# Mutating a minibinder against a primase/polymerase domain protein

The starting design is a 68-residue helical minibinder. Its N-terminal loop runs alongside a strand of the target, while its helices gather around a target helix. The target is a DNA primase/polymerase bifunctional N-terminal domain-containing protein from Streptomycetaceae.

Starting design: MRSDEIVFDEDLSEDEQLRLLFPNPDILSADGEAYTRRMGVDERAFKRRPGLGERYQRLADEYRRLRR

Target: MPTHPRNPSSELAAAMPPSLWLAGALGRFLRDVTVVRWAGEPELLVAMPIGVRFGAVELDAGTGLELLDVLLAGHAPYRVGPVLSDTRTERTYWLTPPEDDGGWTEPHPQARLLPAGTRIAMPDPTPGTDNRHWPVRWAHWPAVNGTLSAHPWLRSLLYDAPGPGGRRSHRPQQCSPSRPDH

Co-folded model of the target and the binder:
């Protein structure tokens, strides 16, 4: 019975520090020096390219953080990739696989896939740093590096928003009974 | 983009990009020590990385000369 082994590249990604994994989008030289720089100043923002190691879906901050809370409380939090919160622009960025799967064809009022080549300011993702006061911070970093929010999964969560026209809620509802306030 | 974020430019040399990250020698020294603590590696091993250690040392030496 295999121990659920990943290919060697996936095992190395899962074992490396999050900062090294993230900065890898910059290439080897800039990866190495950026990690050093973040060790001394973890809130320093470095513009990371989208479409190299990961893609990104931009969500309105309220929508993104509420969705994150629901997902982390639900049945499959392991599916959630990194989520960045930028309070300067009131946006969240959900890291996805780098290739656009062609499924982001319908506009969503609160979400868009960022084009490859976009740069997003990102700080050190290393856990354990008190980052609550940072203007840009990681609201979530997955336990396994390399975990990315899959495009079709993320779309299903967004397009099945509640309402008569919405189909099914993909929120992992905690089976909270109807709240007394309704 | 804000002016306080680091934006790398492919047209810059590696030494120029290093200066963007380490604009003065106090940052260069402090960050190296913090990295060693965080990663659990000897600072000298960090400085021996191919291409990196030489540039790091060259920048540190340049900053020492400029402070005089």
């Amino acid at each position: 019975m295999p121990t659920h082994p990943r290919n060697p590249s996936s095992e190395l990604a899962a074992a490396m520090p999050p900062s090294l994994w993230l900065a890898g989008a910059l290439g080897r030289f800039l990866r190495d020096v950026t990690v050093v720089r973040w060790a001394g100043e973890p809130e320093l923002l470095v513009a990371m390219p989208i479409g190299v190691r990961f893609g990104a879906v931009e969500l309105d901050a309220g929508t993104g953080l509420e969705l994150l809370d629901v997902l982390l409380a639900g049945h499959a939090p392991y599916r959630v990739g990194p989520v960045l919160s930028d309070t300067r622009t009131e946006r969240t960025y959900w890291l996805t696989p780098p290739e656009d799967d062609g499924g982001w064809t319908e506009p969503h009022p609160q979400a868009r896939l960022l084009p490859a080549g976009t740069r997003i300011a990102m700080p050190d993702p290393t856990p354990g740093t008190d980052n609550r006061h940072w203007p840009v911070r990681w609201a979530h970093w997955p336990a396994v590096n390399g975990t990315l929010s899959a495009h079709p999964w993320l779309r299903s969560l967004l397009y099945d928003a509640p309402g008569p026209g919405g189909r099914r809620s993909h929120r992992p509802q905690q089976c909270s009974p109807s709240r007394p306030d309704h | 983009m804000r002016s306080d974020e680091i934006v790398f430019d492919e047209d810059l040399s590696e030494d120029e990009q290093l200066r963007l990250l380490f604009p003065n020698p106090d940052i260069l020294s402090a960050d190296g020590e913090a990295y060693t603590r965080r990663m659990g590696v000897d600072e000298r091993a960090f400085k021996r990385r191919p291409g990196l250690g030489e540039r790091y040392q060259r920048l540190a030496d340049e900053y020492r000369r400029l402070r005089r």

Every structure and binding effect here is computed rather than measured. Each step makes one mutation in the parent, meaning the best design so far, and is judged against it.

## L18A

In the binder's first helix, L18 rests against target F29 and V33. How is predicted binding affected by L18A?

Negatively, and by a wide margin. The variant cannot be placed reliably on the target. Alanine's methyl group is probably too short to cover the hydrophobic patch that leucine reaches.

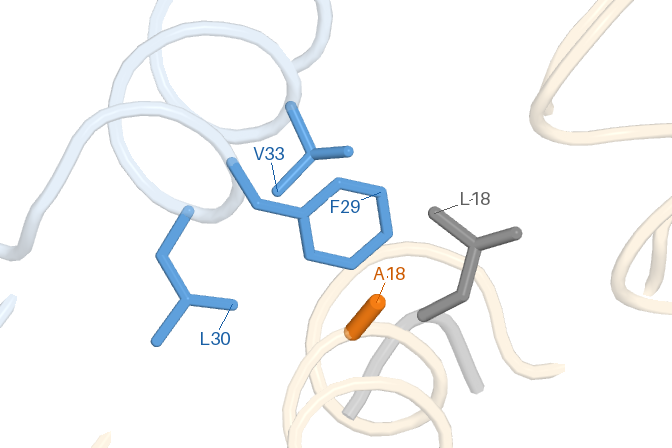
L18A with target F29, L30 and V33, showing the old side chain in gray, the new one in orange and target residues in blue. These views use one predicted model apiece and draw its polar contacts as dashes; some don't hold up in repeat predictions, and the text doesn't count them.

## Y35V

Binder Y35, in the second helix, lies across target V35, V36 and A39. Is Y35V predicted to strengthen or weaken binding?

It is predicted to weaken it greatly, and no dependable binding mode emerges. Valine is hydrophobic, but likely cannot span this surface as a ring does, and its β-branching suits a helix less well.

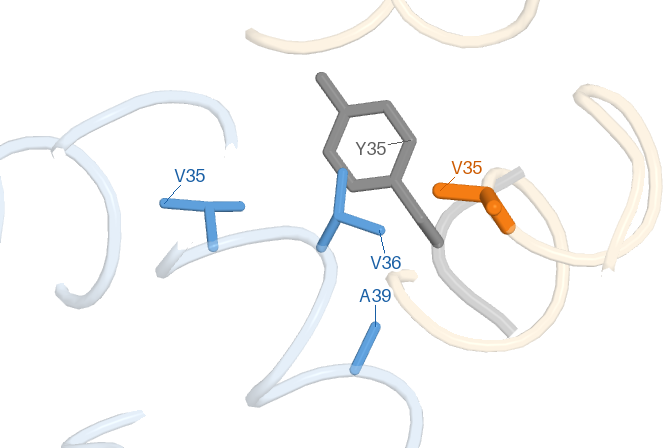
Binder mutation Y35V beside target V35, V36 and A39.

## F8L

From the binder's N-terminal loop, F8 touches target L26, L30 and V46, and its backbone hydrogen-bonds to target R119. Is the F8L variant expected to bind less well than the parent?

Yes, far less well. Its position on the target becomes uncertain. Leucine keeps the nonpolar character, so the site may depend on the size and flatness of the ring.

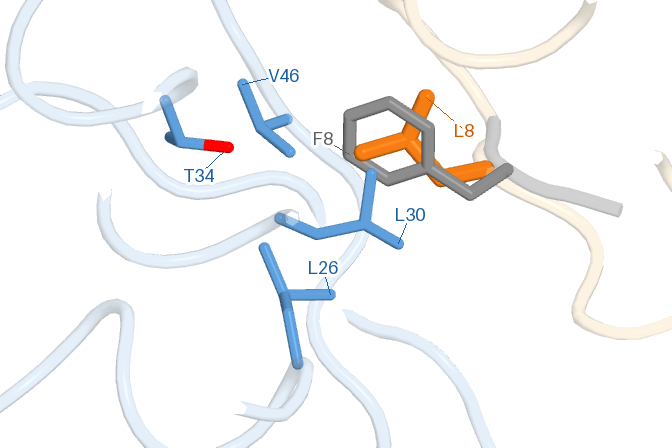
F8L among target L26, L30, T34 and V46.

## R38E

R38, in the binder's second helix, contacts target A39, hydrogen-bonds to target T126 and forms a salt bridge with target D124. What is the computed binding outcome of R38E?

A large reduction, with no trustworthy model of the complex. Reversing the charge presumably turns attraction to D124 into repulsion.

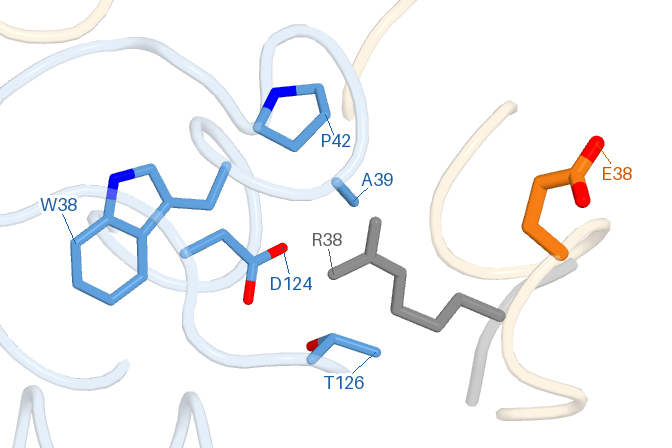
R38E laid onto the parent's pose, with target W38, A39, P42, D124 and T126.

## F8Q

Binder F8 holds its ring against the nonpolar target residues L26, L30 and V46. Does F8Q reduce the predicted affinity?

Yes, modelled affinity falls sharply, and the variant has no clear placement. A polar amide is a poor match for these neighbours, although the loss with leucine suggests that the missing ring matters too.

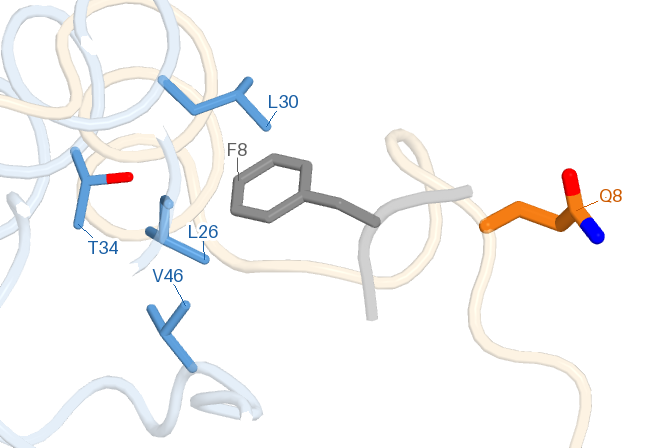
F8Q among target L26, L30, T34 and V46.

## I6F

Binder loop residue I6 touches target L44 and V46, while its backbone hydrogen-bonds with that of target L45 and A47. Does I6F loosen the binder's modelled hold?

Yes, the predicted hold is reduced. The new contacts cannot be read with confidence, but a bulkier side chain may crowd the backbone pairing.

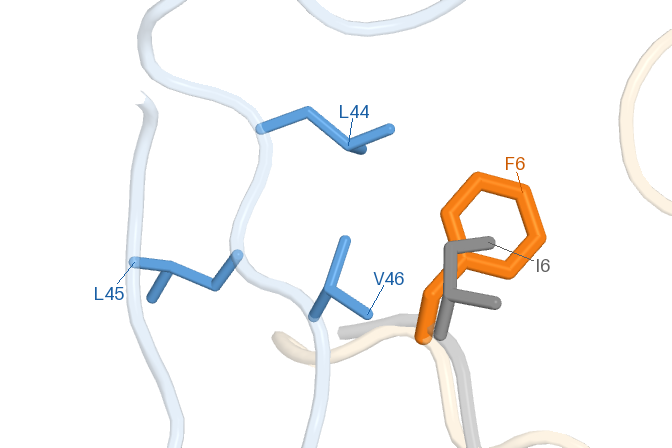
I6F next to target L44, L45 and V46.

## L21F

L21, in the binder's first helix, meets target V33 and R37 and makes a backbone hydrogen bond to the latter. How is computed binding affected by L21F?

Negatively. No convincing bound arrangement appears, perhaps because the rigid ring does not fit the space that leucine occupies.

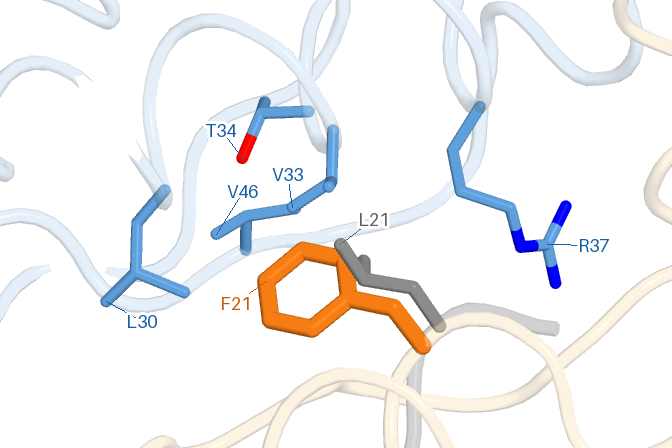
L21F with target L30, V33, T34, R37 and V46.

## D31S

In the binder's second helix, D31 sits against target V36, R37 and G40, forming a salt bridge with R37. Is D31S predicted to strengthen or weaken binding?

It is predicted to strengthen it greatly, and this variant becomes the parent. S31 keeps only the contact with V36, so the contacts alone do not explain the gain. Possibly, partly burying a carboxylate costs more in lost hydration than the salt bridge repays.

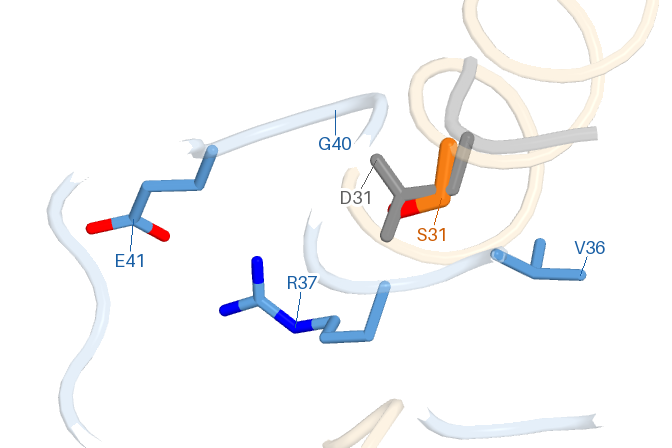
D31S near target V36, R37, G40 and E41.

## G32V

Binder G32, next along that helix, only grazes target V36. What is the predicted binding outcome of G32V?

An improvement, and the mutation is carried forward. The valine itself still hardly reaches V36, but binder Y56 now settles against that residue. The benefit may be indirect, with the replacement of flexible glycine steadying the helix or adjusting the binder's own packing.

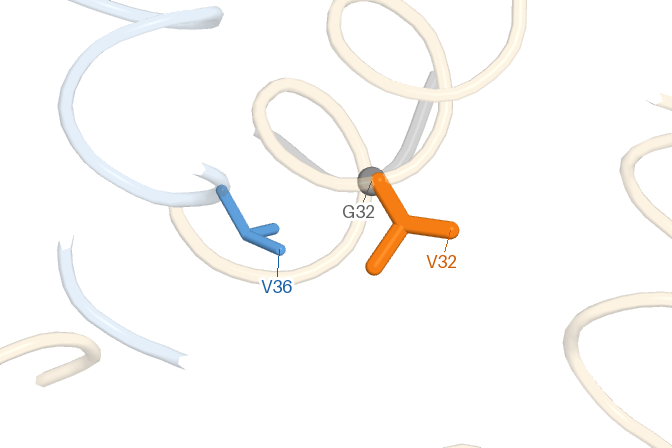
G32V beside target V36.

## Q17L

Q17, in the binder's first helix, leans on target L30. Is the Q17L variant expected to bind less well than the parent?

No, about as well, so the parent stays. Leucine reaches target F29 as well as L30, but the extra contact apparently adds little.

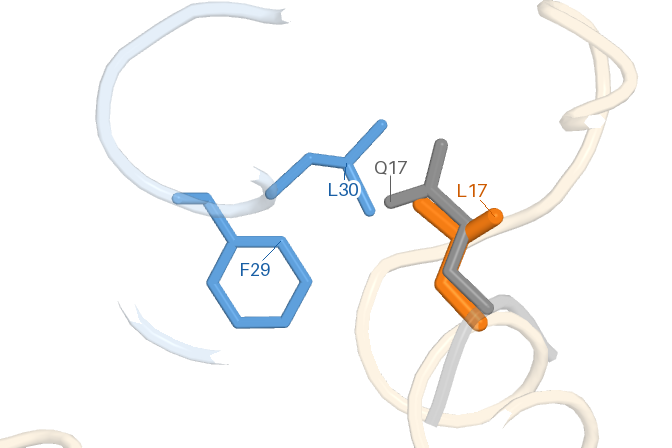
Q17L with target F29 and L30.

## D4L

In the binder's N-terminal loop, D4 just brushes target L44 and L45. What is the modelled binding outcome of D4L?

No meaningful shift, and the mutation is not kept. L4 gains a backbone hydrogen bond with target L45, while binder I6 loses contact with target V46. The two changes may cancel.

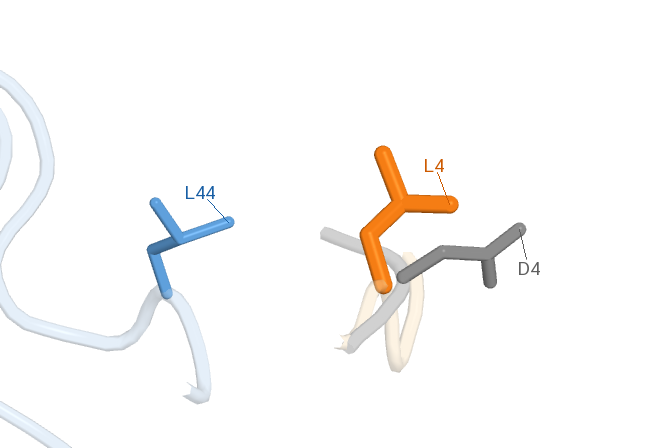
D4L near target L44.

## Y56L

Y56, in the binder's fourth helix, rests on target V36 in the parent. Does Y56L reduce the predicted affinity?

No, computed affinity increases, and Y56L joins the parent. Leucine touches the same valine, so no new partner accounts for the gain. A wholly nonpolar side chain may suit this spot better than one carrying a hydroxyl.

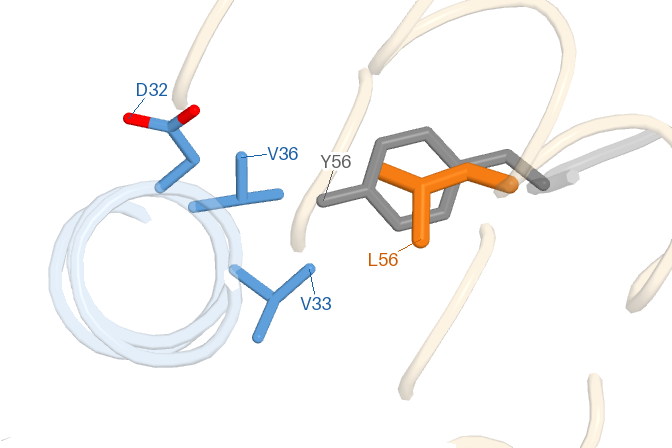
Y56L with target D32, V33 and V36.

## L56F

Binder L56 now supplies that contact with target V36. Does L56F loosen the modelled hold on the target?

No, the predicted hold is essentially unaffected, and leucine stays. Phenylalanine touches target V33 as well as V36. Since a ring is tolerated, tyrosine's drawback is more likely its hydroxyl than its bulk.

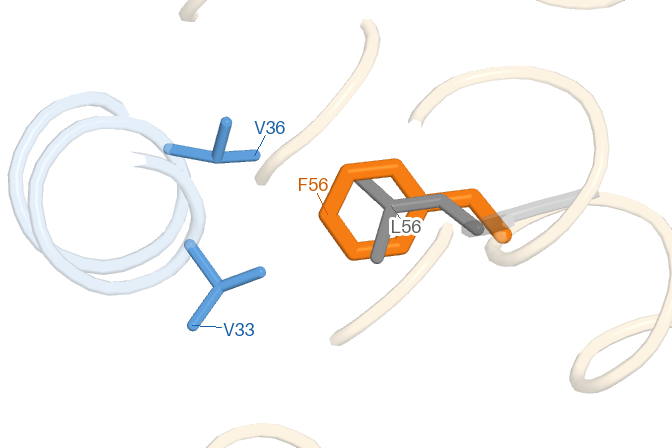
L56F beside target V33 and V36.

## Y35M

In the binder's second helix, Y35 still covers target V35, V36 and A39. How is predicted binding affected by Y35M?

Very negatively. Methionine reaches the same residues, so the difference probably lies in the quality of the fit: a flexible chain offers less of a broad, rigid face than a ring.

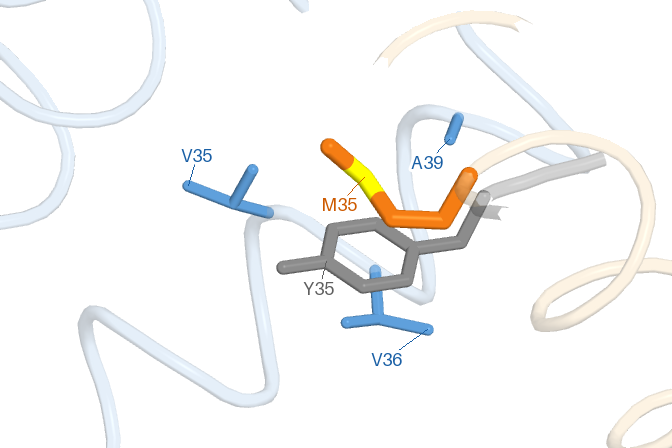
Y35M against target V35, V36 and A39.

## Q17A

Binder Q17 lies in the first helix, against target L30. Is Q17A predicted to strengthen or weaken binding?

Neither; predicted binding stays about the same, and the parent is retained. Alanine only skims target F29 and L30. With glutamine, leucine and alanine faring alike, this side chain seems to contribute little.

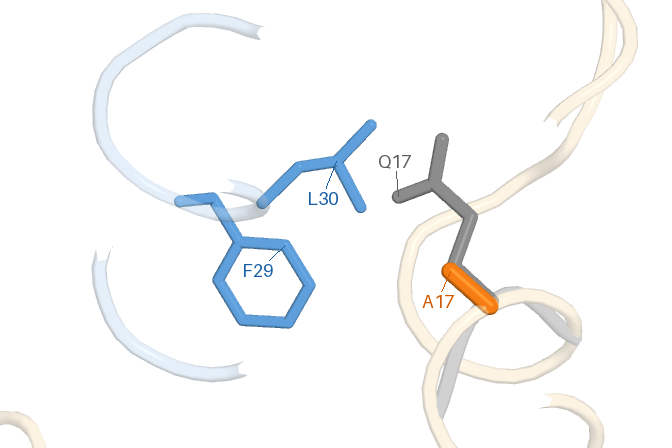
Q17A with target F29 and L30.

## Y35K

The ring of binder Y35 faces target V35, V36 and A39. Is the Y35K variant expected to bind less well than the parent?

Yes, much less well, so tyrosine remains. Lysine keeps those neighbours but brings a charge close to a nonpolar surface. As uncharged valine and methionine also lose heavily, the likeliest shared cause is the missing tyrosine ring.

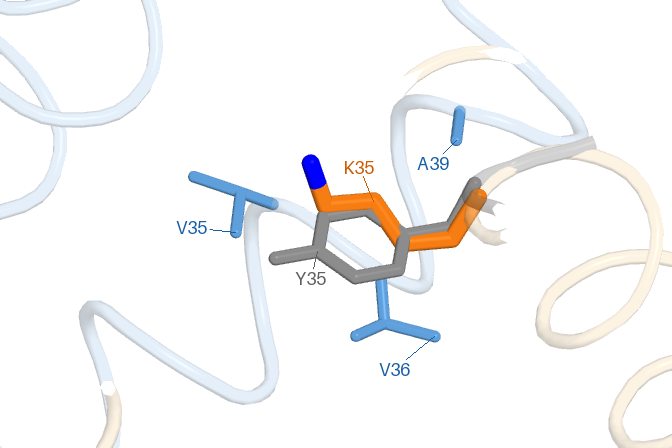
Y35K against target V35, V36 and A39.

## The resulting design and what the target wants

The best design overall carries D31S, G32V and Y56L. It is predicted to bind far better than the start, with a confidently modelled interface.

Final design: MRSDEIVFDEDLSEDEQLRLLFPNPDILSASVEAYTRRMGVDERAFKRRPGLGERLQRLADEYRRLRR

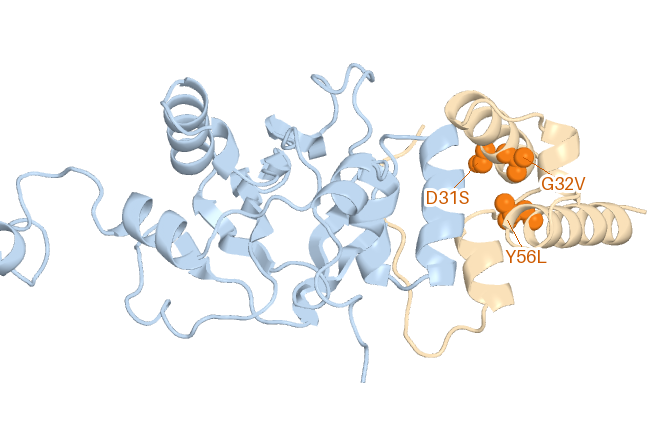
The final complex, with the target in pale blue, the binder in pale orange and side chains that differ from the start as orange spheres.

The predictions favor a binder that covers the nonpolar residues of the target helix from L26 to A39 with well-fitted side chains. On the binder, that means aromatic rings at F8 and Y35, leucines at 18 and 21, and isoleucine at 6, where the backbone pairs with the target strand. They also favor positively charged binder R38 facing target D124 and T126.

Around target V36, the preferred binder residues are a small, neutral serine at 31, valine over glycine at 32, and a nonpolar leucine or phenylalanine at 56. Binder positions 4 and 17 tolerate the mutations tried, and added contacts there bring no predicted gain.

The predictions argue against removing the binder's rings at 8 or 35, shortening L18, putting phenylalanine at 6 or 21, and placing an acidic residue at 31 or 38, even though aspartate at 31 forms a salt bridge.